# Antibody Fv mutants against a bacterial four helix bundle protein

The target is a four helix bundle protein from bacteria: MVYKFEKLEVWQKALDYADRIHEVADVLPSHEKYGLRSQITRAANSVALNIAEGSTSQSDDEQARFLGMAIRSLVETIACLHLIKRREYLSDPESLRDAYRASRPLFAQLQAFRSSLTGSDDSSVKEEQGLYDAEGDVPF

Starting Fv, numbered sequentially along each chain: VH: QVQLQESGPGLVKPSQTLSLTCSFSGFSLSTPGMGVGWIRQPSGKGLEWLAHIYLNDNKAYNPSLKSRLTISKDTSKNQVSLKITSVTAADTAVYFCARILVDTRTLDSWGQGTLVTVSS VL: DIQMTQSTSSLSASVGDRVTITCRASQSIDGILNWYQQKPGKAVKLLIYWADRLESGVPSRFSGSGSGTDYTLTISSLQQEDFATYFCQQILTNYWTFGQGTKLEIK

Computed backbone of the complex, before any changes:
Amino acid sequence: MVYKFEKLEVWQKALDYADRIHEVADVLPSHEKYGLRSQITRAANSVALNIAEGSTSQSDDEQARFLGMAIRSLVETIACLHLIKRREYLSDPESLRDAYRASRPLFAQLQAFRSSLTGSDDSSVKEEQGLYDAEGDVPF
Amino acid sequence: QVQLQESGPGLVKPSQTLSLTCSFSGFSLSTPGMGVGWIRQPSGKGLEWLAHIYLNDNKAYNPSLKSRLTISKDTSKNQVSLKITSVTAADTAVYFCARILVDTRTLDSWGQGTLVTVSS
Amino acid sequence: DIQMTQSTSSLSASVGDRVTITCRASQSIDGILNWYQQKPGKAVKLLIYWADRLESGVPSRFSGSGSGTDYTLTISSLQQEDFATYFCQQILTNYWTFGQGTKLEIK
């Protein structure tokens, strides 16, 4: 027997994403322990934790609110990836690119889930949520 | 296990209203994250999504048919209904209902379908 | 509106063959696409979701790939039970659309 949120695929994907973020965070220099390392790992964990909290909601609107918080935490991790790249902390930034690539389908799935609960989907999930078409690769 | 079954009139005359019922078991629309959708398939043709419904009466309709479609639910009976008004021969099809997993937008379990023929 | 095109309506193959079925979207859908299998007399079955995620209980010989506008379903070694019609579906928008279907027939 498992809790309801443990069966949600989007929650399982959020855990996988957090693992990728923790791998990036583990190689950051020690002076970032309470800076970028702390910030990005806390935000990554919050994606999964907000999905789990939202699964106990009594209403679709309340669950959508928790999914909104999960999305904001995901966006925070993406901004942190850019900050980490600009500081050139990694000699090979492929782990940053892998995390960024993983964030896109997770972002899209969270927004699809949220928008289905609010009844506010009148257009593309990607367009409503600020995703743009790119050359199919990451910006760094 | 999740099971869905469609029921309908079999034959409907043009200009009448087609009423379909989906009866299901193994899940409930009182649980967030679940839905039921209706899909149809005219003979020898592809699949066409018609409508779906979730817990809070959140609904979506195929825009090309929206003025003619009404979806509703009876959560206590585990039933979802679809009505199509002013039917024509173009509405002759096999009608399916299917469970929606909202977090993935998948139709993960389908009924066997019910044929509806629109004929004078 | 996003149109899904399966340009091949029928495909012939033999047991043991590697088979690919293609689906093209009228605009980029960024992998937000499902694949379904339909056989006469049986319920339609979800195979692949989000372009490359295998549904539970689906044999590992099925796989999906693609990005942007171009997507494929692959059966690595065709079995007798795989002769069916296959549909793609875009789920990017709330107005879901399916491809026209590709019927896989025995050669």

All structures and binding effects described here are predicted by computation, not measured in a laboratory.

## VH N58E

VH N58, in CDR-H2, hydrogen-bonds to the backbone of target S116 and L117. Glutamate here is a large predicted regression from the baseline, which remains the starting design. The mutant cannot be placed reliably on the target. A likely reason is that a carboxylate, unlike an amide, cannot donate hydrogen bonds to backbone carbonyls.

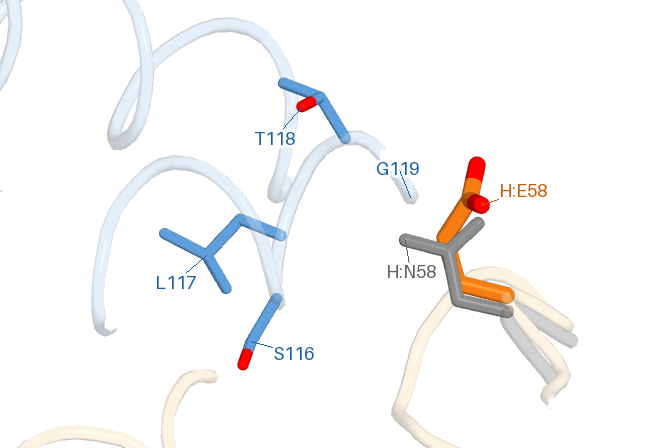
VH N58E near target S116, L117 and T118, with the old side chain gray, the new one orange and target residues blue. In every panel, a dashed line is a polar contact in that particular model; a bond that most other predictions lack is treated as absent in the text.

## VH P32K

VH P32, in CDR-H1, hydrogen-bonds through its backbone to target K4. Lysine does essentially nothing to modelled binding and is not kept. The pose shifts, and the lysine hydrogen-bonds to target Q63 and the S57 backbone. VL gains packing while VH loses contacts with target K4, E9 and D60, so gains and losses may cancel.

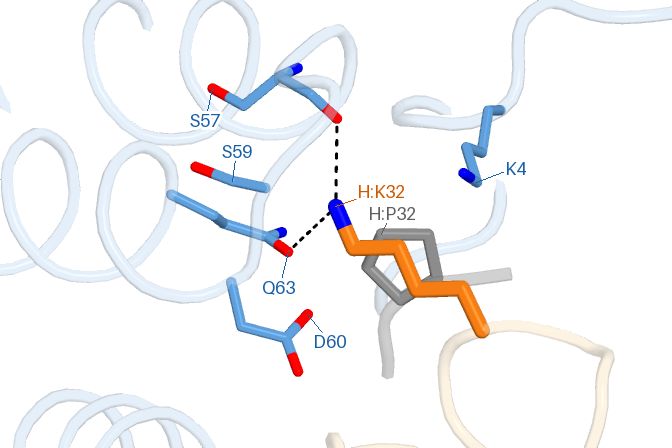
VH P32K near target K4, S57 and Q63.

## VL R53L and VL T93N

VL R53, in CDR-L2, forms a salt bridge with target E9, hydrogen-bonds to Q109 and lies against the like-charged K13. VL T93, in CDR-L3, has no persistent contact. The predicted change for the pair is a decrease in binding, and the baseline stands. No dependable pose emerges. Leucine may suit these polar surroundings poorly, but neither mutation is isolated.

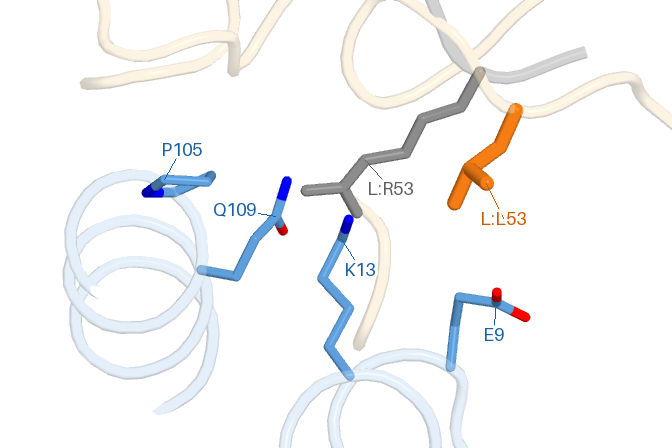
VL R53L near target E9, K13 and Q109.

## VL I32L

VL I32, in CDR-L1, makes no lasting contact with the target. Leucine appears beneficial to predicted binding, and this mutant becomes the baseline. VL L32 rests against target A108 and Q109, perhaps because branching farther from the backbone fits this helical surface better. The pose shifts: among other changes, VL D30 gains packing with target R104, while VH D103 loses its hydrogen bonds to the target E9 and V10 backbone.

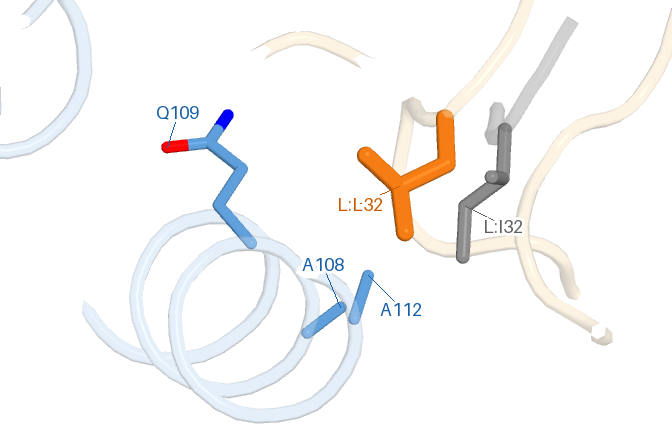
VL I32L near target A108, Q109 and A112.

## VL D30T and VL R53K

VL D30, in CDR-L1, forms a salt bridge with target R104, while VL R53 now contacts target E9, Q12 and K13. The double mutant underperforms the baseline in computed binding and is set aside. VL T30 touches target L131 instead of R104. VL K53 keeps the salt bridge to target E9 and stays near K13, but loses the Q12 hydrogen bond. Loss of the ion pair with target R104 plausibly contributes.

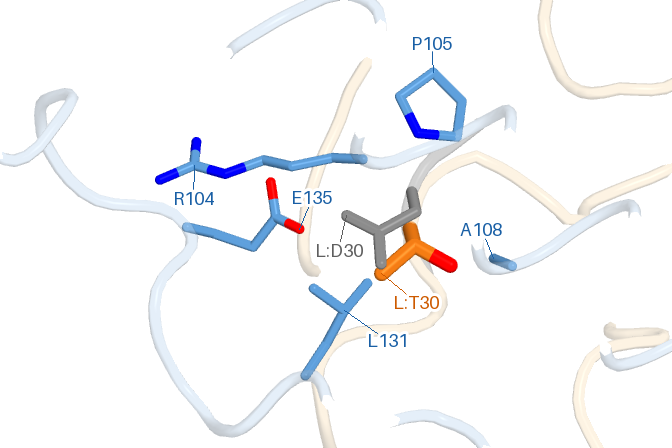
VL D30T near target R104 and L131.

## VH V102L and VL W50Y

VH V102, in CDR-H3, touches target F113, and VL W50, in CDR-L2, covers target E9, V10, K13 and Q109. Together the mutations mark a large predicted step back, and neither is retained. VH L102 adds contacts with target S116 and L117, but VL Y50 reaches only target Q109. The smaller ring may cost more packing than leucine adds, although either mutation could be responsible.

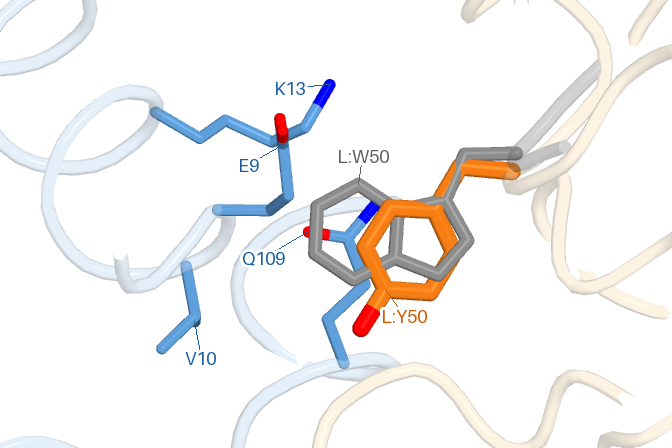
VL W50Y near target E9, V10, K13 and Q109.

## VL D30Y

VL D30, the salt-bridge partner of target R104, is here mutated alone. Tyrosine reduces expected binding, so aspartate stays. The ring lies against target R104, A108 and L131, but this wider contact apparently cannot replace the charge pairing, consistent with the mutant containing VL D30T.

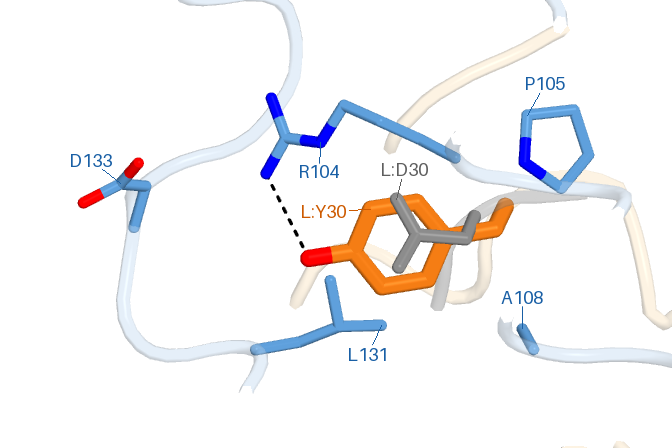
VL D30Y near target R104, A108 and L131.

## VH D103V

VH D103, in CDR-H3, sits against target L8 and F113. With valine, the computed change in binding is a large decrease, and the baseline is unchanged. The modelled complex is too uncertain to assign contacts. Despite its hydrophobic neighbours, the site adjoins target backbone at E9 and V10 and may disfavor a nonpolar, β-branched side chain.

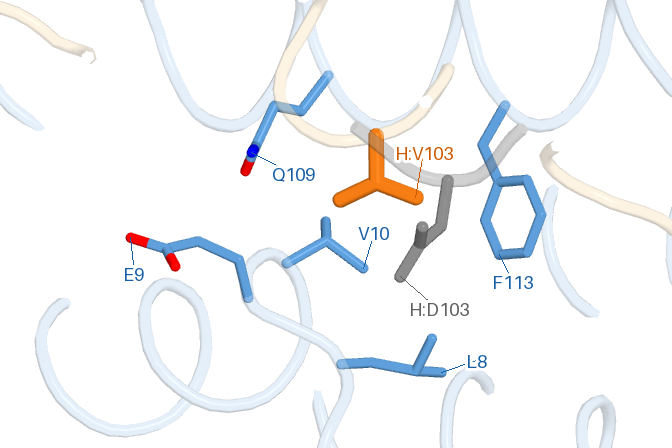
VH D103V near target L8, E9, V10 and F113.

## VL W50K and VL L92Y

VL W50 spans target E9, V10, K13 and Q109, whereas VL L92, in CDR-L3, only grazes target A108. The pair appears highly detrimental to predicted binding and is dropped. No reliable pose is found. Lysine removes a broad aromatic surface and could repel target K13, though the bulkier VL Y92 may also interfere.

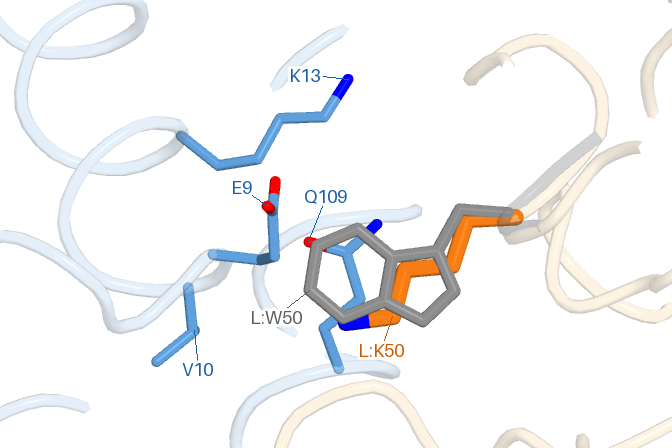
VL W50K laid onto the baseline pose, near target E9, V10, K13 and Q109.

## VL S28Y

VL S28, in CDR-L1, has no stable partner on the target. The tyrosine mutant's modelled binding parallels the baseline, and it is not carried forward. The ring reaches target A134 and E135, but these peripheral contacts near the end of the target sequence seem to add little.

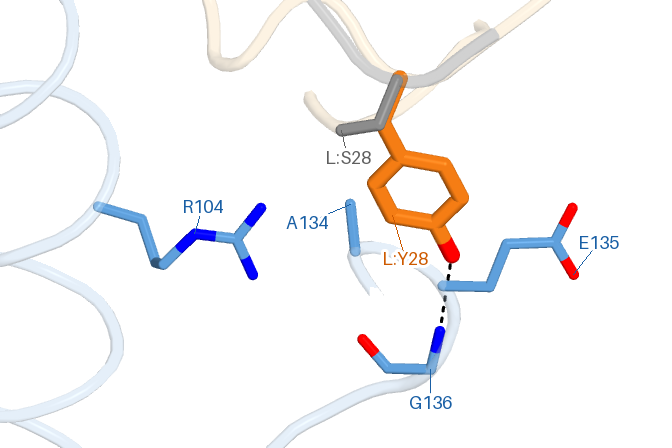
VL S28Y near target R104, A134 and E135.

## VH R105K and VL L92Y

VH R105, in CDR-H3, lies against target A112 and hydrogen-bonds to its backbone and to S116. VL L92 just brushes target A108. The combination is a steep predicted regression, leaving the baseline in place. Its placement on the target is unresolved. Lysine may fail to reproduce arginine's spread of hydrogen bonds, but the effect of VL L92Y again cannot be separated.

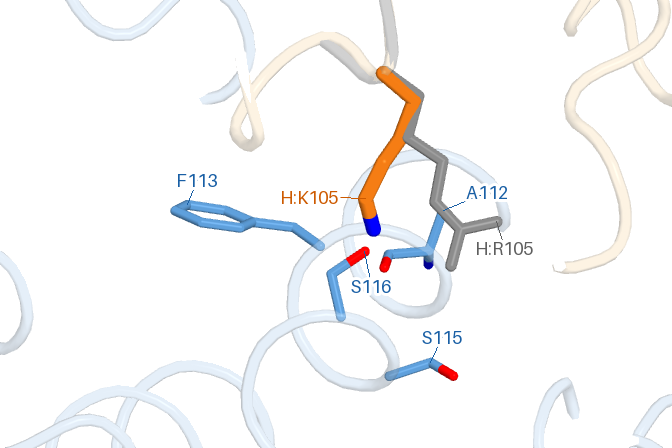
VH R105K laid onto the baseline pose, near target A112, S115 and S116.

## VH V102D

VH V102 makes a hydrophobic contact with target F113. Aspartate sharply reduces computed binding and is rejected. The mutant yields no trustworthy pose, possibly because burying a carboxylate beside target F113 and L117 strips away its water without supplying a countercharge.

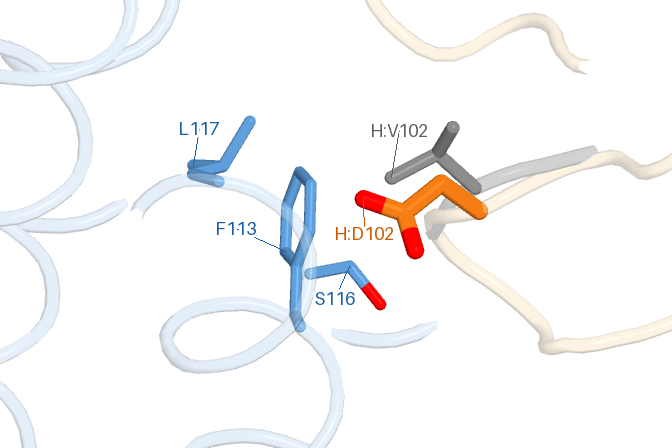
VH V102D laid onto the baseline pose, near target F113, S116 and L117.

## VH Y54L

VH Y54, in CDR-H2, rests on target S116. The expected effect of leucine is a decrease in binding, so tyrosine is retained. Leucine still touches target S116, while VL D30 loses its packing with target R104. The local contacts do not explain the decline.

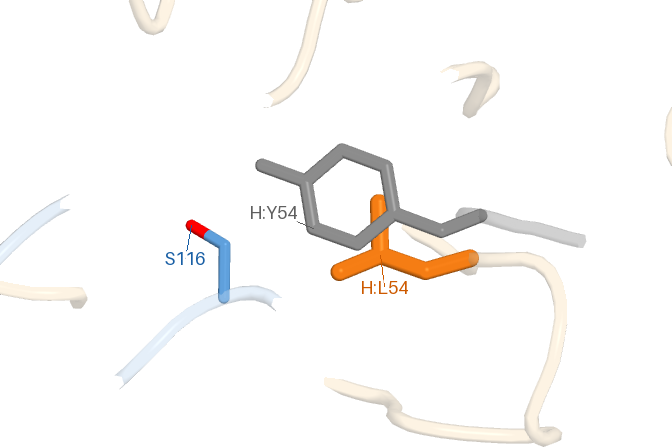
VH Y54L near target S116.

## VH N56D

VH N56, in CDR-H2, hydrogen-bonds to target D60 and the L117 backbone. Aspartate appears strongly detrimental to modelled binding and is not adopted. Its contacts cannot be assigned with confidence. The mutation preserves size but turns a hydrogen-bond donor into a negative charge, which probably repels target D60.

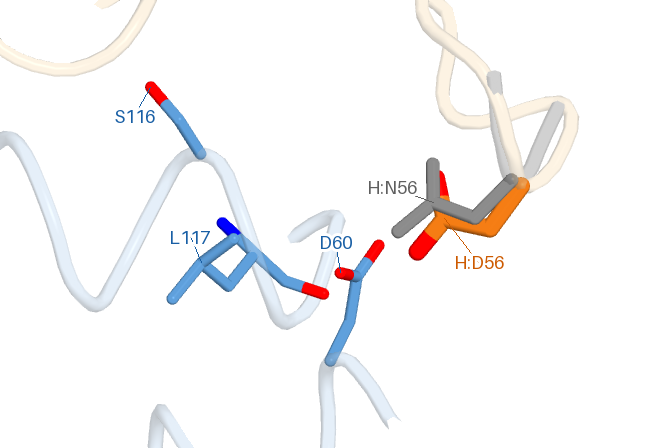
VH N56D laid onto the baseline pose, near target D60, S116 and L117.

## VH G33L and VH D103Q

VH G33, in CDR-H1, has no consistent contact, and VH D103 touches target L8 and F113. The double mutant outperforms the baseline in predicted binding and replaces it. VH L33 now meets target F113, which VH V102 no longer touches. VH Q103 keeps the aspartate's packing, adds target E9, and hydrogen-bonds to the E9 and V10 backbone. Both the added hydrophobic bulk and the longer, neutral amide could help, and their shares are unknown.

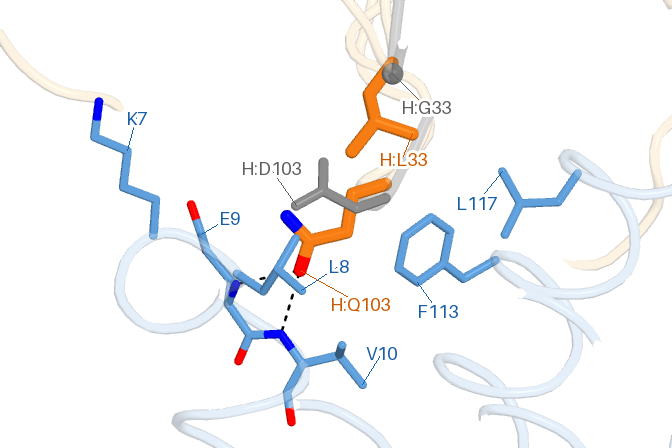
VH G33L and VH D103Q near target L8, E9, V10 and F113.

## VL R53N

In this baseline, VL R53 pairs with target E9 while pressing against the positively charged K13. Asparagine is a predicted improvement and is carried forward. VL N53 gives up the salt bridge and hydrogen-bonds to target K13. Replacing repulsion with a polar contact may outweigh that loss, a trade that neither leucine nor lysine offers in the earlier double mutants.

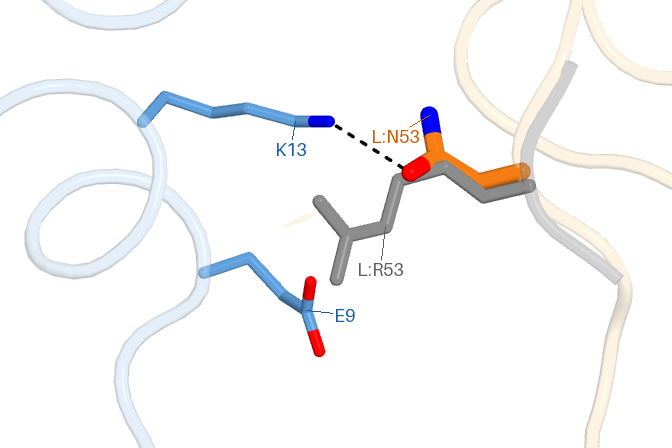
VL R53N near target E9 and K13.

## VH R105M

VH R105 now hydrogen-bonds to target S115 as well as S116 and the A112 backbone. Methionine greatly reduces expected binding, so arginine remains. No well-defined complex results. Methionine is long but lacks hydrogen-bond donors in its side chain, which suggests that the guanidinium group is what matters here.

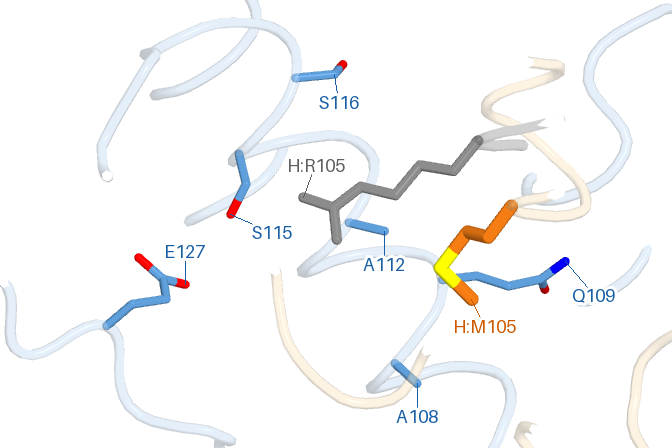
VH R105M near target A112, S115 and S116.

## VH G33L, VH D103Q, VL I32L and VL R53N combined

The best design overall carries these four mutations: VH: QVQLQESGPGLVKPSQTLSLTCSFSGFSLSTPLMGVGWIRQPSGKGLEWLAHIYLNDNKAYNPSLKSRLTISKDTSKNQVSLKITSVTAADTAVYFCARILVQTRTLDSWGQGTLVTVSS VL: DIQMTQSTSSLSASVGDRVTITCRASQSIDGLLNWYQQKPGKAVKLLIYWADNLESGVPSRFSGSGSGTDYTLTISSLQQEDFATYFCQQILTNYWTFGQGTKLEIK

Its predicted binding is far better than that of the starting design, and its interface is modelled with confidence.

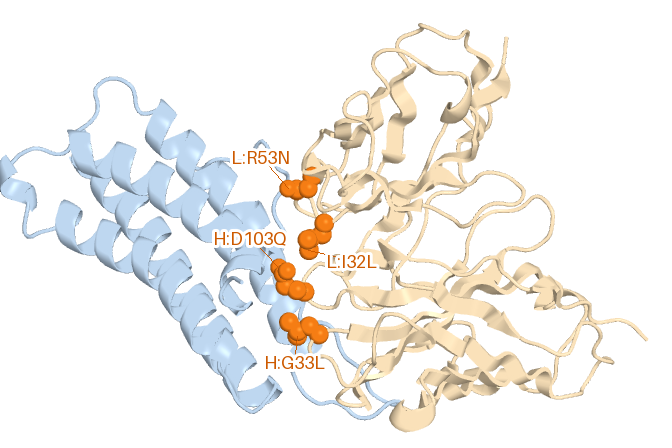
The whole final complex, with the target pale blue, the Fv pale orange and side chains that differ from the start as orange spheres.

## What the predictions favor against this target

The predictions favor hydrogen-bond donors across VH: arginine at VH 105 for target A112, S115 and S116, and asparagines at VH 56 and 58 for target D60 and the S116 backbone, respectively. Glutamine at VH 103, reaching the target E9 and V10 backbone, is favored together with leucine at VH 33 against target F113. Tyrosine is preferred to leucine at VH 54.

In VL, they favor leucine at 32 against target A108 and Q109, aspartate at 30 opposite target R104, and a neutral amide at 53 beside target K13. The broad ring of VL W50 is probably worth keeping, although it is changed only in double mutants. VL Y49 and VH T104 also contact target E9 but are untested.

The changes to avoid are acidic residues at VH 56, 58 and 102, nonpolar replacements such as valine at VH 103 or methionine at VH 105, and loss of the negative charge at VL 30. New peripheral contacts, such as those from VL Y28, bring no predicted gain.